Nanobody design against a DUF1398 family protein from Enterobacteriaceae

Target: MEFNEMIHGLFQQVRSKSNFFRFLTDLKHNNVSYYIYFVATGNVKIVTKADTYISMKSHRGLIKINAHASSGLAQIAAKRHFTGITEFDQYCQELARAGVFKWVVDIEDETRHYWSKDNTLLHTENFIKPT

Starting nanobody, numbered sequentially: EVQLLESGGGLVQPGGSLRLSCAASGRTSSIKAIGWFRQAPGKGREFVATIILIFNLAYYGDSVKGRFTISRDNSKNTAYLQMNSLRAEDTAVYYCAAIVRLNVEIDDEEEYDYWGQGTQVTVSS

Predicted starting complex, target first:
């Protein structure tokens, strides 16, 4: 199971939504607590319930995070992507303009939390479960 | 102590395929991830792919994403790198490597505790 495909698949392909929930189930069985996507770099950190981690560097080009964070713009960026208007690369660009430094997927709660660089929570969303 | 042995290298035409194997022996129960790195002549070592055994999760370098597939056999002692749509720039010595620790950056070669001797892959028309 490919991590990059699973992250992108949730936002871009209906078939990938079923694979994404299967991916979350596998992570839960392996004691993963949450994972973090860092918007500026594309880096990922997977954290276990024991507070151990594995991290992965992206070699994607850097995206500058706006110093001014906006909850409204973060919500709009997520809504646009979630409803199919933007692809993943544009989603990341819009999140960066909104001042989103990272988003965190909570495995148990099946939620995504969007954070500014100074750790202000900008937006929270629940995953759309496949029908 | 972990020992790693690569096999499956060779000469192939552009657009062709190869499958590399990495057989692990010794204290294999300690292995958290098995990865592949490659080194072209005169270049530094480049991250190719890693399978994170404890999460059953594959991670790929950008230059090989969509063309290469990393997998393991159920015994967890052997990892495979399926290389498809090969290009001249894929020509390199391919090294298998293993991590036996947590709290690591999986694509950083300095995190890998054990290394194989390498197998040559040559893509030439």
């Amino acid at each position: 199971m490919e991590f990059n495909e699973m992250i992108h698949g949730l936002f871009q392909q209906v078939r990938s939504k079923s694979n994404f929930f299967r991916f979350l189930t596998d992570l839960k069985h392996n004691n993963v607590s949450y994972y973090i996507y860092f918007v500026a770099t594309g880096n990922v950190k997977i954290v276990t319930k024991a507070d151990t981690y594995i991290s992965m560097k992206s070699h994607r080009g850097l995206i500058k995070i706006n110093a001014h964070a906006s909850s409204g713009l973060a919500q709009i960026a997520a809504k646009r992507h979630f409803t199919g208007i933007t692809e993943f690369d544009q989603y990341c660009q819009e999140l960066a303009r909104a001042g989103v430094f990272k988003w965190v997927v909570d495995i148990e709660d099946e939620t995504r939390h969007y954070w500014s660089k100074d750790n202000t929570l900008l937006h929270t969303e629940n995953f759309i479960k496949p029908t | 102590e972990v020992q790693l042995l690569e096999s499956g290298g060779g000469l192939v035409q552009p657009g062709g395929s190869l499958r590399l194997s990495c057989a692990a022996s010794g204290r294999t129960s300690s292995i958290k991830a098995i990865g592949w790195f490659r080194q072209a002549p005169g270049k530094g070592r480049e991250f190719v792919a890693t399978i994170i055994l404890i999460f059953n999760l594959a991670y790929y370098g950008d230059s090989v994403k969509g063309r290469f597939t990393i997998s393991r056999d159920n015994s967890k002692n052997t990892a495979y790198l399926q290389m498809n749509s090969l290009r001249a720039e894929d020509t390199a010595v391919y090294y298998c490597a293993a991590i036996v620790r947590l709290n690591v950056e999986i694509d950083d070669e300095e995190e890998y505790d054990y290394w194989g001797q390498g197998t040559q892959v040559t893509v030439s028309s």

Every structure and binding effect described here comes from computation, not experiment.

Step 1. How does the binder fare with p.Asn103Thr + p.Asp107Glu in CDR3? Result: it ranks far worse. Asn103 lies against target Thr52 and Tyr53 and hydrogen-bonds to the Tyr53 backbone, while Asp107 bonds to the backbone of target Lys57. Both bonds may depend on side-chain reach, but the variant cannot be placed reliably.

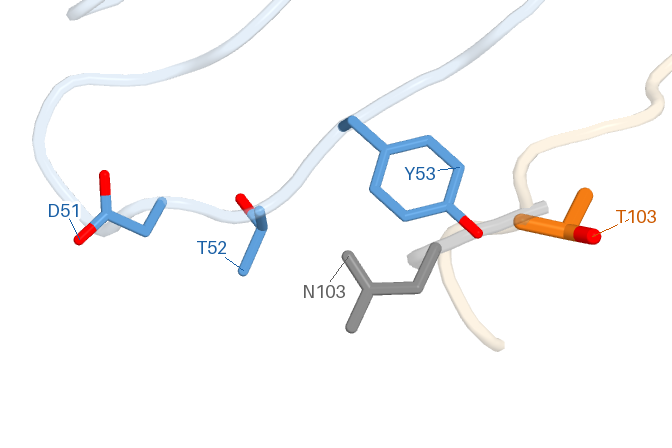
Binder p.Asn103Thr, overlaid on the earlier pose near target Thr52 and Tyr53, with old side chains gray, new ones orange and target residues blue. The close-ups each come from a single predicted structure, whose polar contacts are dashed; only those that persist from model to model count as bonds in the text.

Step 2. What about p.Leu102Thr + p.Glu105His, also in CDR3? Result: the predicted effect is strongly negative. Leu102 covers target Thr52 and Ile54, and Glu105 forms a salt bridge with target Lys57. The changes remove nonpolar bulk and negative charge, and either loss could explain why no dependable pose emerges.

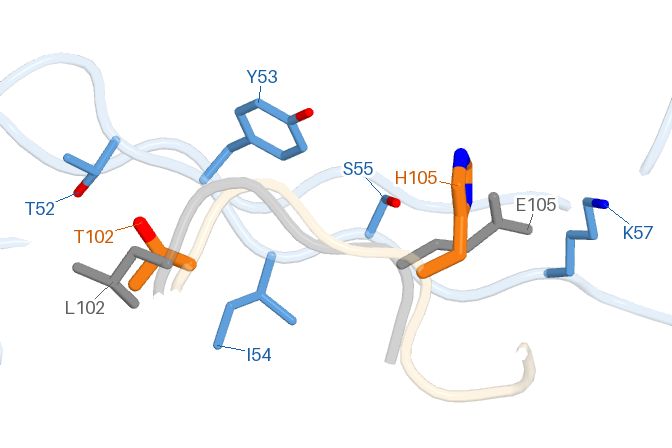
Binder p.Leu102Thr + p.Glu105His, overlaid on the earlier pose near target Thr52, Ile54 and Lys57.

Step 3. Do the longer side chains of p.Leu102Met + p.Asn103Arg suit this loop? Result: the modelled interface deteriorates sharply, leaving the pose uncertain. Methionine stays hydrophobic, so arginine is the likelier culprit, being perhaps too long to reproduce asparagine's bond to target Tyr53.

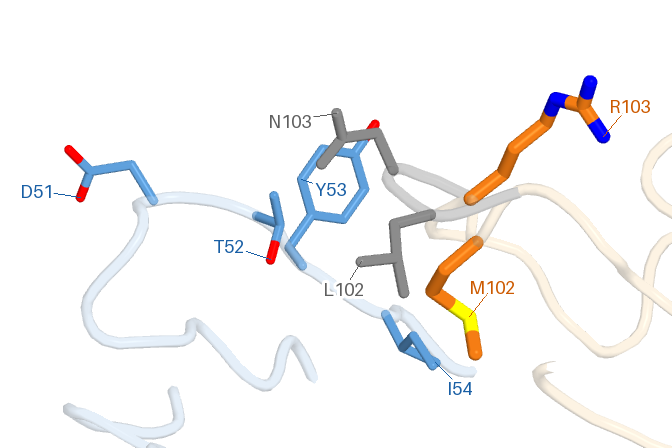
Binder p.Leu102Met + p.Asn103Arg, overlaid on the earlier pose near target Thr52, Tyr53 and Ile54.

Step 4. In CDR2, what follows from p.Leu57Tyr + p.Ala58Gly? Result: the pair is predicted to be highly deleterious. Leu57 rests against target Phe3 and Phe23, and Ala58 pairs its backbone with target Met1 and Phe3. Tyrosine may crowd the aromatic patch and glycine may loosen the pairing, though the variant's placement is too doubtful to tell.

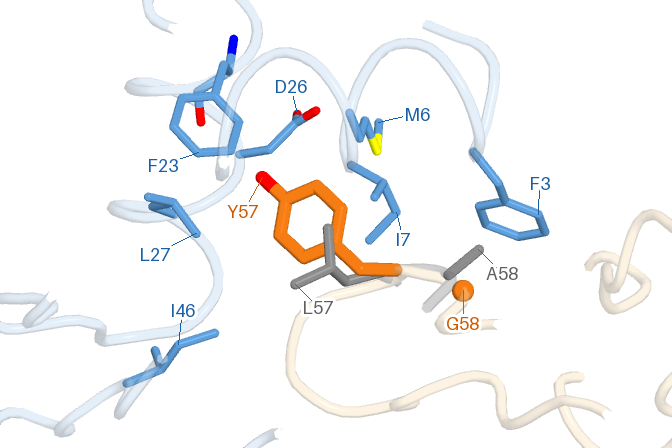
Binder p.Leu57Tyr + p.Ala58Gly near target Phe3, Phe23 and Leu27.

Step 5. And p.Ala58Asn + p.Arg101Thr, spanning both loops? Result: this ranks better and becomes the incumbent. Asn58 keeps the backbone bonds to target Met1 and Phe3, and neither residue at binder position 101 steadily touches the target. Nearby, binder Asn56 gains a backbone bond to Met1 and Leu57 reaches target Met56, suggesting that CDR2 settles more snugly.

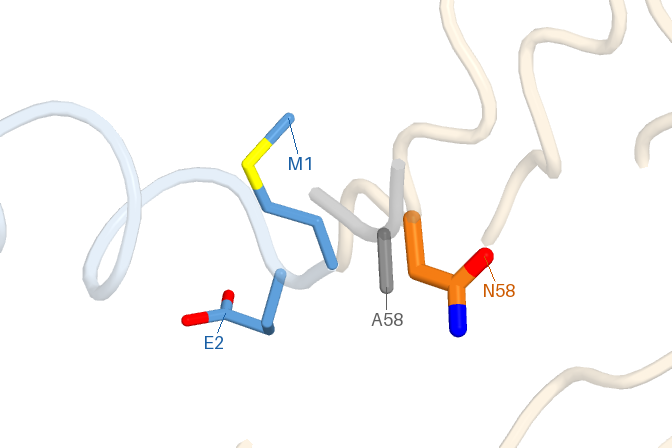
Binder p.Ala58Asn beside target Met1 and Glu2.

Step 6. What does p.Ile52Trp + p.Leu57Lys do in CDR2? Result: it ranks far below the incumbent, with no trustworthy pose. Ile52 touches target Ile54, and Leu57 now sits among target Met1, Phe3, Met6 and Met56. Lysine would bring a charge into these oily surroundings, and tryptophan may be too bulky.

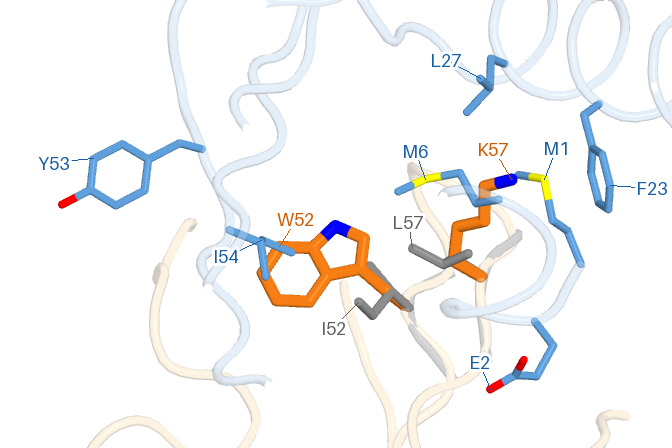
Binder p.Ile52Trp + p.Leu57Lys, overlaid on the earlier pose near target Met1, Met6 and Ile54.

Step 7. Where does p.Phe55Trp + p.Asp107Asn lead? Result: the modelled interface improves, and both changes are carried forward. In CDR2, Trp55 keeps phenylalanine's contacts with target Val32, Ile46, Thr48 and Ile54, adds Leu27 and Asn30, and hydrogen-bonds to the Asn30 backbone. Its larger ring, with an NH donor, plausibly suits this hydrophobic pocket. Asn107 stays against target Lys57 and restores a bond to its backbone, although binder Leu57 loses target Met56.

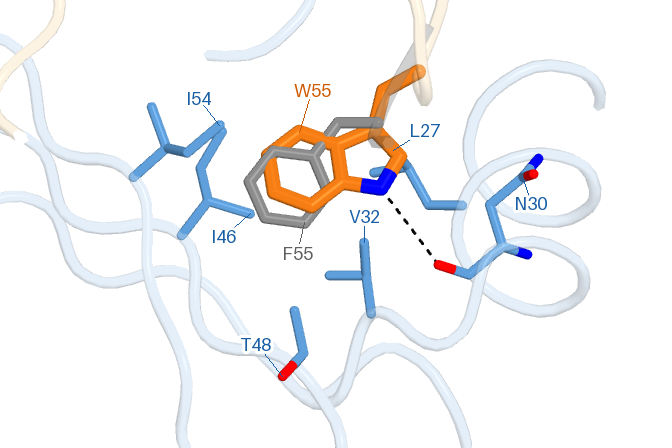
Binder p.Phe55Trp among target Leu27, Asn30, Val32, Ile46, Thr48 and Ile54.

Step 8. How does p.Trp55Tyr + p.Asn103Leu + p.Ile106Trp compare? Result: the predicted effect is severely negative, and the pose is unresolved. Tyrosine may fill Trp55's pocket less well, leucine has no side-chain donor for target Tyr53, and tryptophan may not fit where Ile106 meets target Ile54 and Met56.

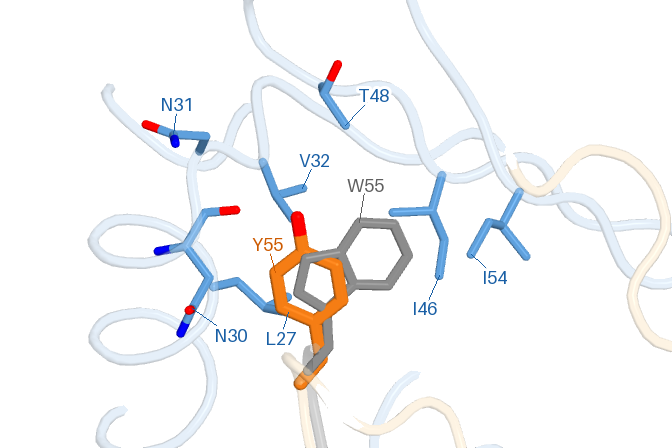
Binder p.Trp55Tyr, overlaid on the earlier pose near target Leu27, Asn30, Val32 and Ile46.

Step 9. What comes of p.Leu102Phe + p.Glu109Pro + p.Glu111Asp in CDR3? Result: the trio is predicted to be beneficial and joins the incumbent. Phe102 retains target Thr52 and Ile54 and extends to Thr48, while binder Val104 takes over from Ile106 against target Ile54. Binder positions 109 and 111 make no lasting contact before or after. The broader ring could explain the gain, but so could proline stiffening the loop.

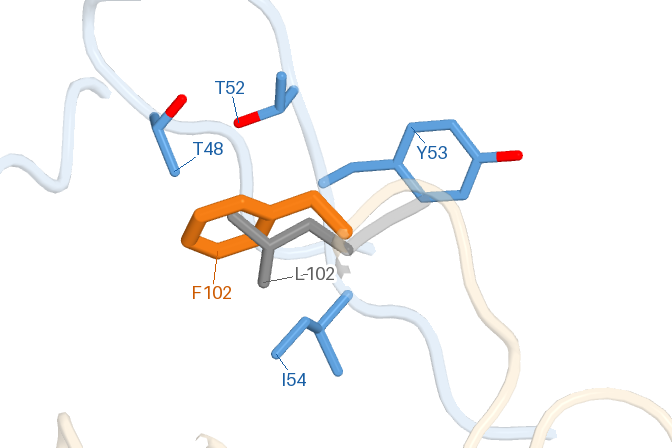
Binder p.Leu102Phe beside target Thr48, Thr52 and Ile54.

Step 10. What is the effect of p.Trp55Asp + p.Asn103Val? Result: the design ranks much worse and cannot be positioned with confidence. Aspartate would leave a charge in the hydrophobic pocket that Trp55 fills, and valine's side chain cannot hydrogen-bond to target Tyr53.

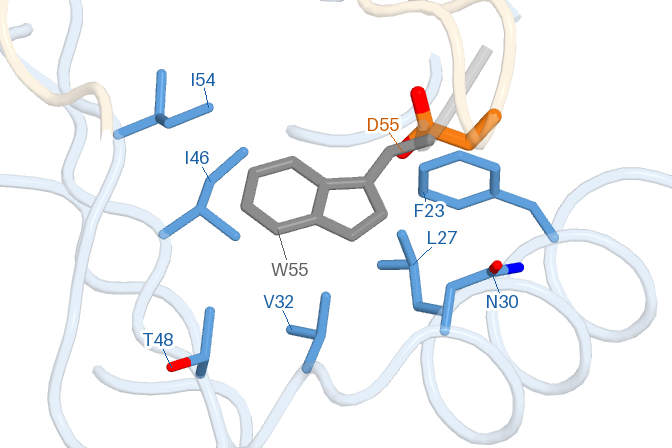
Binder p.Trp55Asp, overlaid on the earlier pose near target Leu27, Val32, Ile46 and Ile54.

Step 11. Consider p.Ile52Trp + p.Asn58Gln + p.Tyr59Ser: how does CDR2 respond? Result: the modelled interface deteriorates greatly. Trp52 still touches target Ile54, Gln58 adds bonds to the backbone of target Met1 and Glu2, and binder Ile54 gains one to target Asn30. However, Ser59 keeps only target Met56, losing tyrosine's contact with Phe3 and its bond to the Lys57 backbone. That loss may outweigh the gains, though Trp52 also features in the poorly ranked step 6.

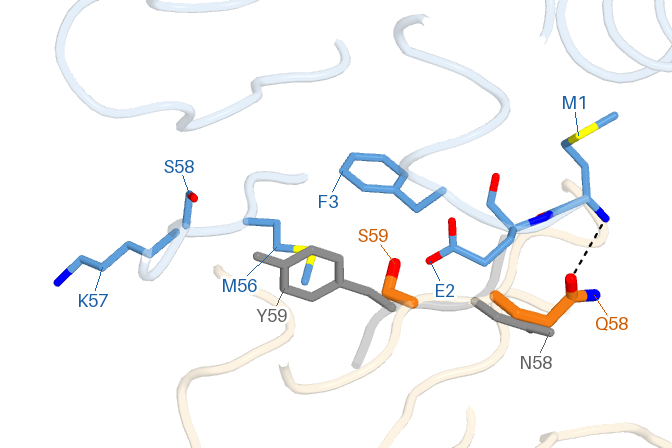
Binder p.Asn58Gln + p.Tyr59Ser near target Met1, Glu2, Phe3, Met56 and Lys57.

Step 12. What happens with the aromatic pair p.Asn103Phe + p.Glu105Tyr? Result: it is predicted to be strongly deleterious, and no credible pose is found. The rings replace Asn103's amide at target Tyr53 and Glu105's charge beside target Lys57, probably a poor exchange along this polar strand edge.

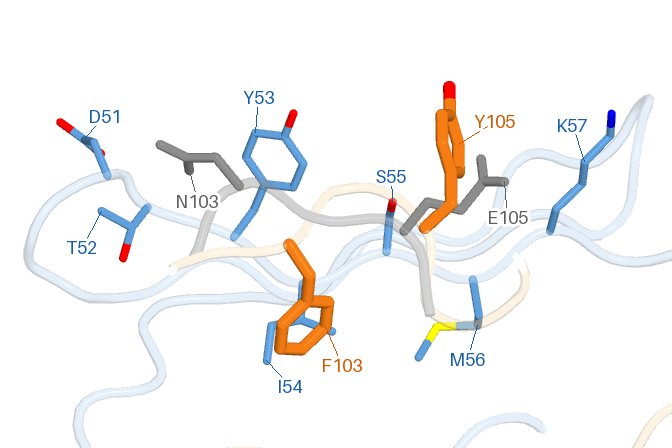
Binder p.Asn103Phe + p.Glu105Tyr, overlaid on the earlier pose near target Tyr53 and Lys57.

Step 13. How about p.Ile54Val + p.Ile106Tyr? Result: the variant ranks far worse, its placement uncertain. Binder Ile54, in CDR2, only grazes target Asn30 and Ile54, whereas Ile106 pairs its backbone with target Ser55 and leans on Met56. Suspicion therefore falls on the ring at 106, consistent with step 8 but never tested alone.

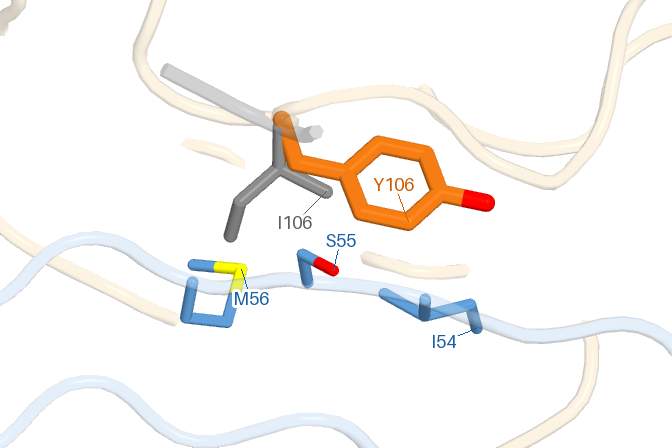
Binder p.Ile106Tyr beside target Ile54, Ser55 and Met56.

Step 14. Does p.Asn56Tyr + p.Asn107His shift the ranking? Result: it ranks worse. Tyr56 keeps the backbone bond to target Met1, while His107 retains the contacts with target Lys57 and adds Met56. Binder Glu105 also gains Met56 and a bond to the Lys57 backbone. These contacts do not explain the decline.

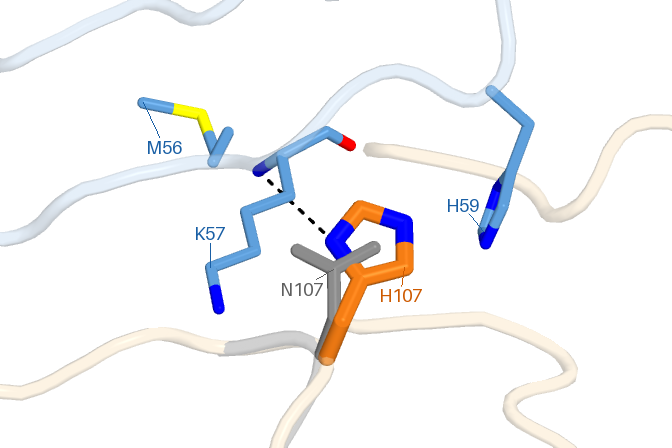
Binder p.Asn107His near target Met56, Lys57 and His59.

Step 15. What does p.Asn103Arg + p.Val104Tyr bring to CDR3? Result: the modelled interface deteriorates steeply, without a reliable pose. Val104 touches target Ile54 and pairs its backbone with Ser55, next to Asn103's pairing with target Tyr53. Enlarging both side chains may push the strands apart.

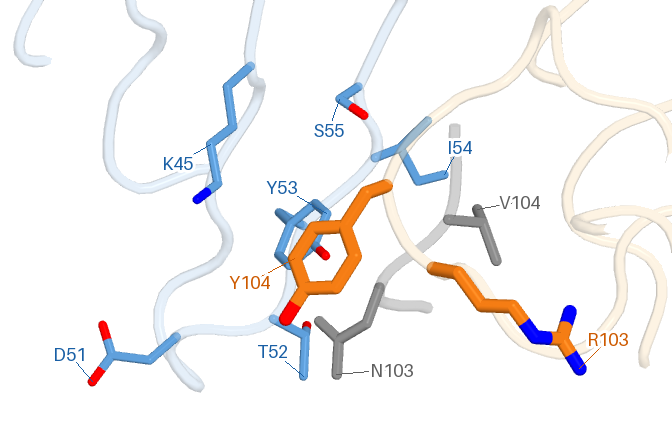
Binder p.Asn103Arg + p.Val104Tyr, overlaid on the earlier pose near target Tyr53, Ile54 and Ser55.

Step 16. And p.Asn56Tyr + p.Asn58Asp in CDR2? Result: the predicted effect is negative. Tyr56 loses the backbone bond to target Met1 and merely brushes target Asp26 and Asn30. Asp58 keeps its pairing with target Phe3 but now bonds to Met1 through its side chain, and binder Leu57 slips off Met1. A looser hold on the target's N-terminus may be responsible.

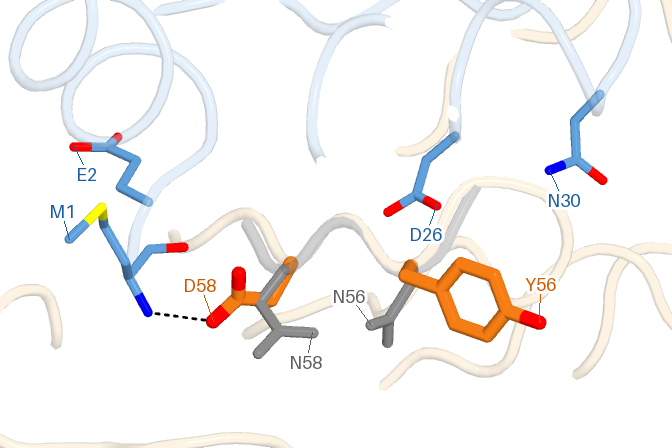
Binder p.Asn56Tyr + p.Asn58Asp near target Met1, Glu2, Asp26 and Asn30.

The best design is the incumbent from step 9, carrying p.Phe55Trp + p.Ala58Asn + p.Arg101Thr + p.Leu102Phe + p.Asp107Asn + p.Glu109Pro + p.Glu111Asp. It ranks far better than the start, and its interface is predicted with confidence.

Its sequence: EVQLLESGGGLVQPGGSLRLSCAASGRTSSIKAIGWFRQAPGKGREFVATIILIWNLNYYGDSVKGRFTISRDNSKNTAYLQMNSLRAEDTAVYYCAAIVTFNVEINDPEDYDYWGQGTQVTVSS

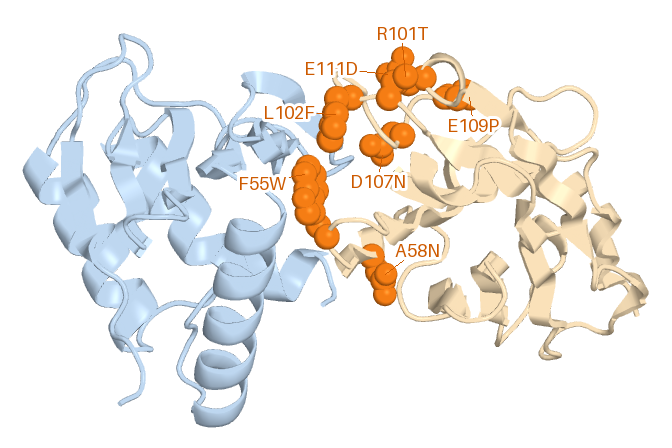
The whole final complex, with the target pale blue, the binder pale orange and the changed side chains as orange spheres.

What does this target want? In CDR2, the predictions favor Trp55 in the pocket formed by target Leu27, Val32, Ile46, Thr48 and Ile54, with its bond to the Asn30 backbone. They also favor nonpolar Leu57 against target Phe3, Met6 and Phe23, Tyr59 reaching target Met56 and Lys57, and Asn56 and Asn58 pairing backbones with the target's N-terminus.

In CDR3, they favor a loop lying along the target strand from Thr52 to Met56. It carries aromatic Phe102, the small amide of Asn103 at target Tyr53, compact hydrophobic Val104 and Ile106 paired with target Ser55, and Glu105 and Asn107 beside target Lys57.

They disfavor replacing binder Asn103, shrinking Tyr59, placing charge at 55 or 57, and adding rings at 52, 56 or 104 to 107. Because every step combines changes, these preferences for individual positions remain inferences.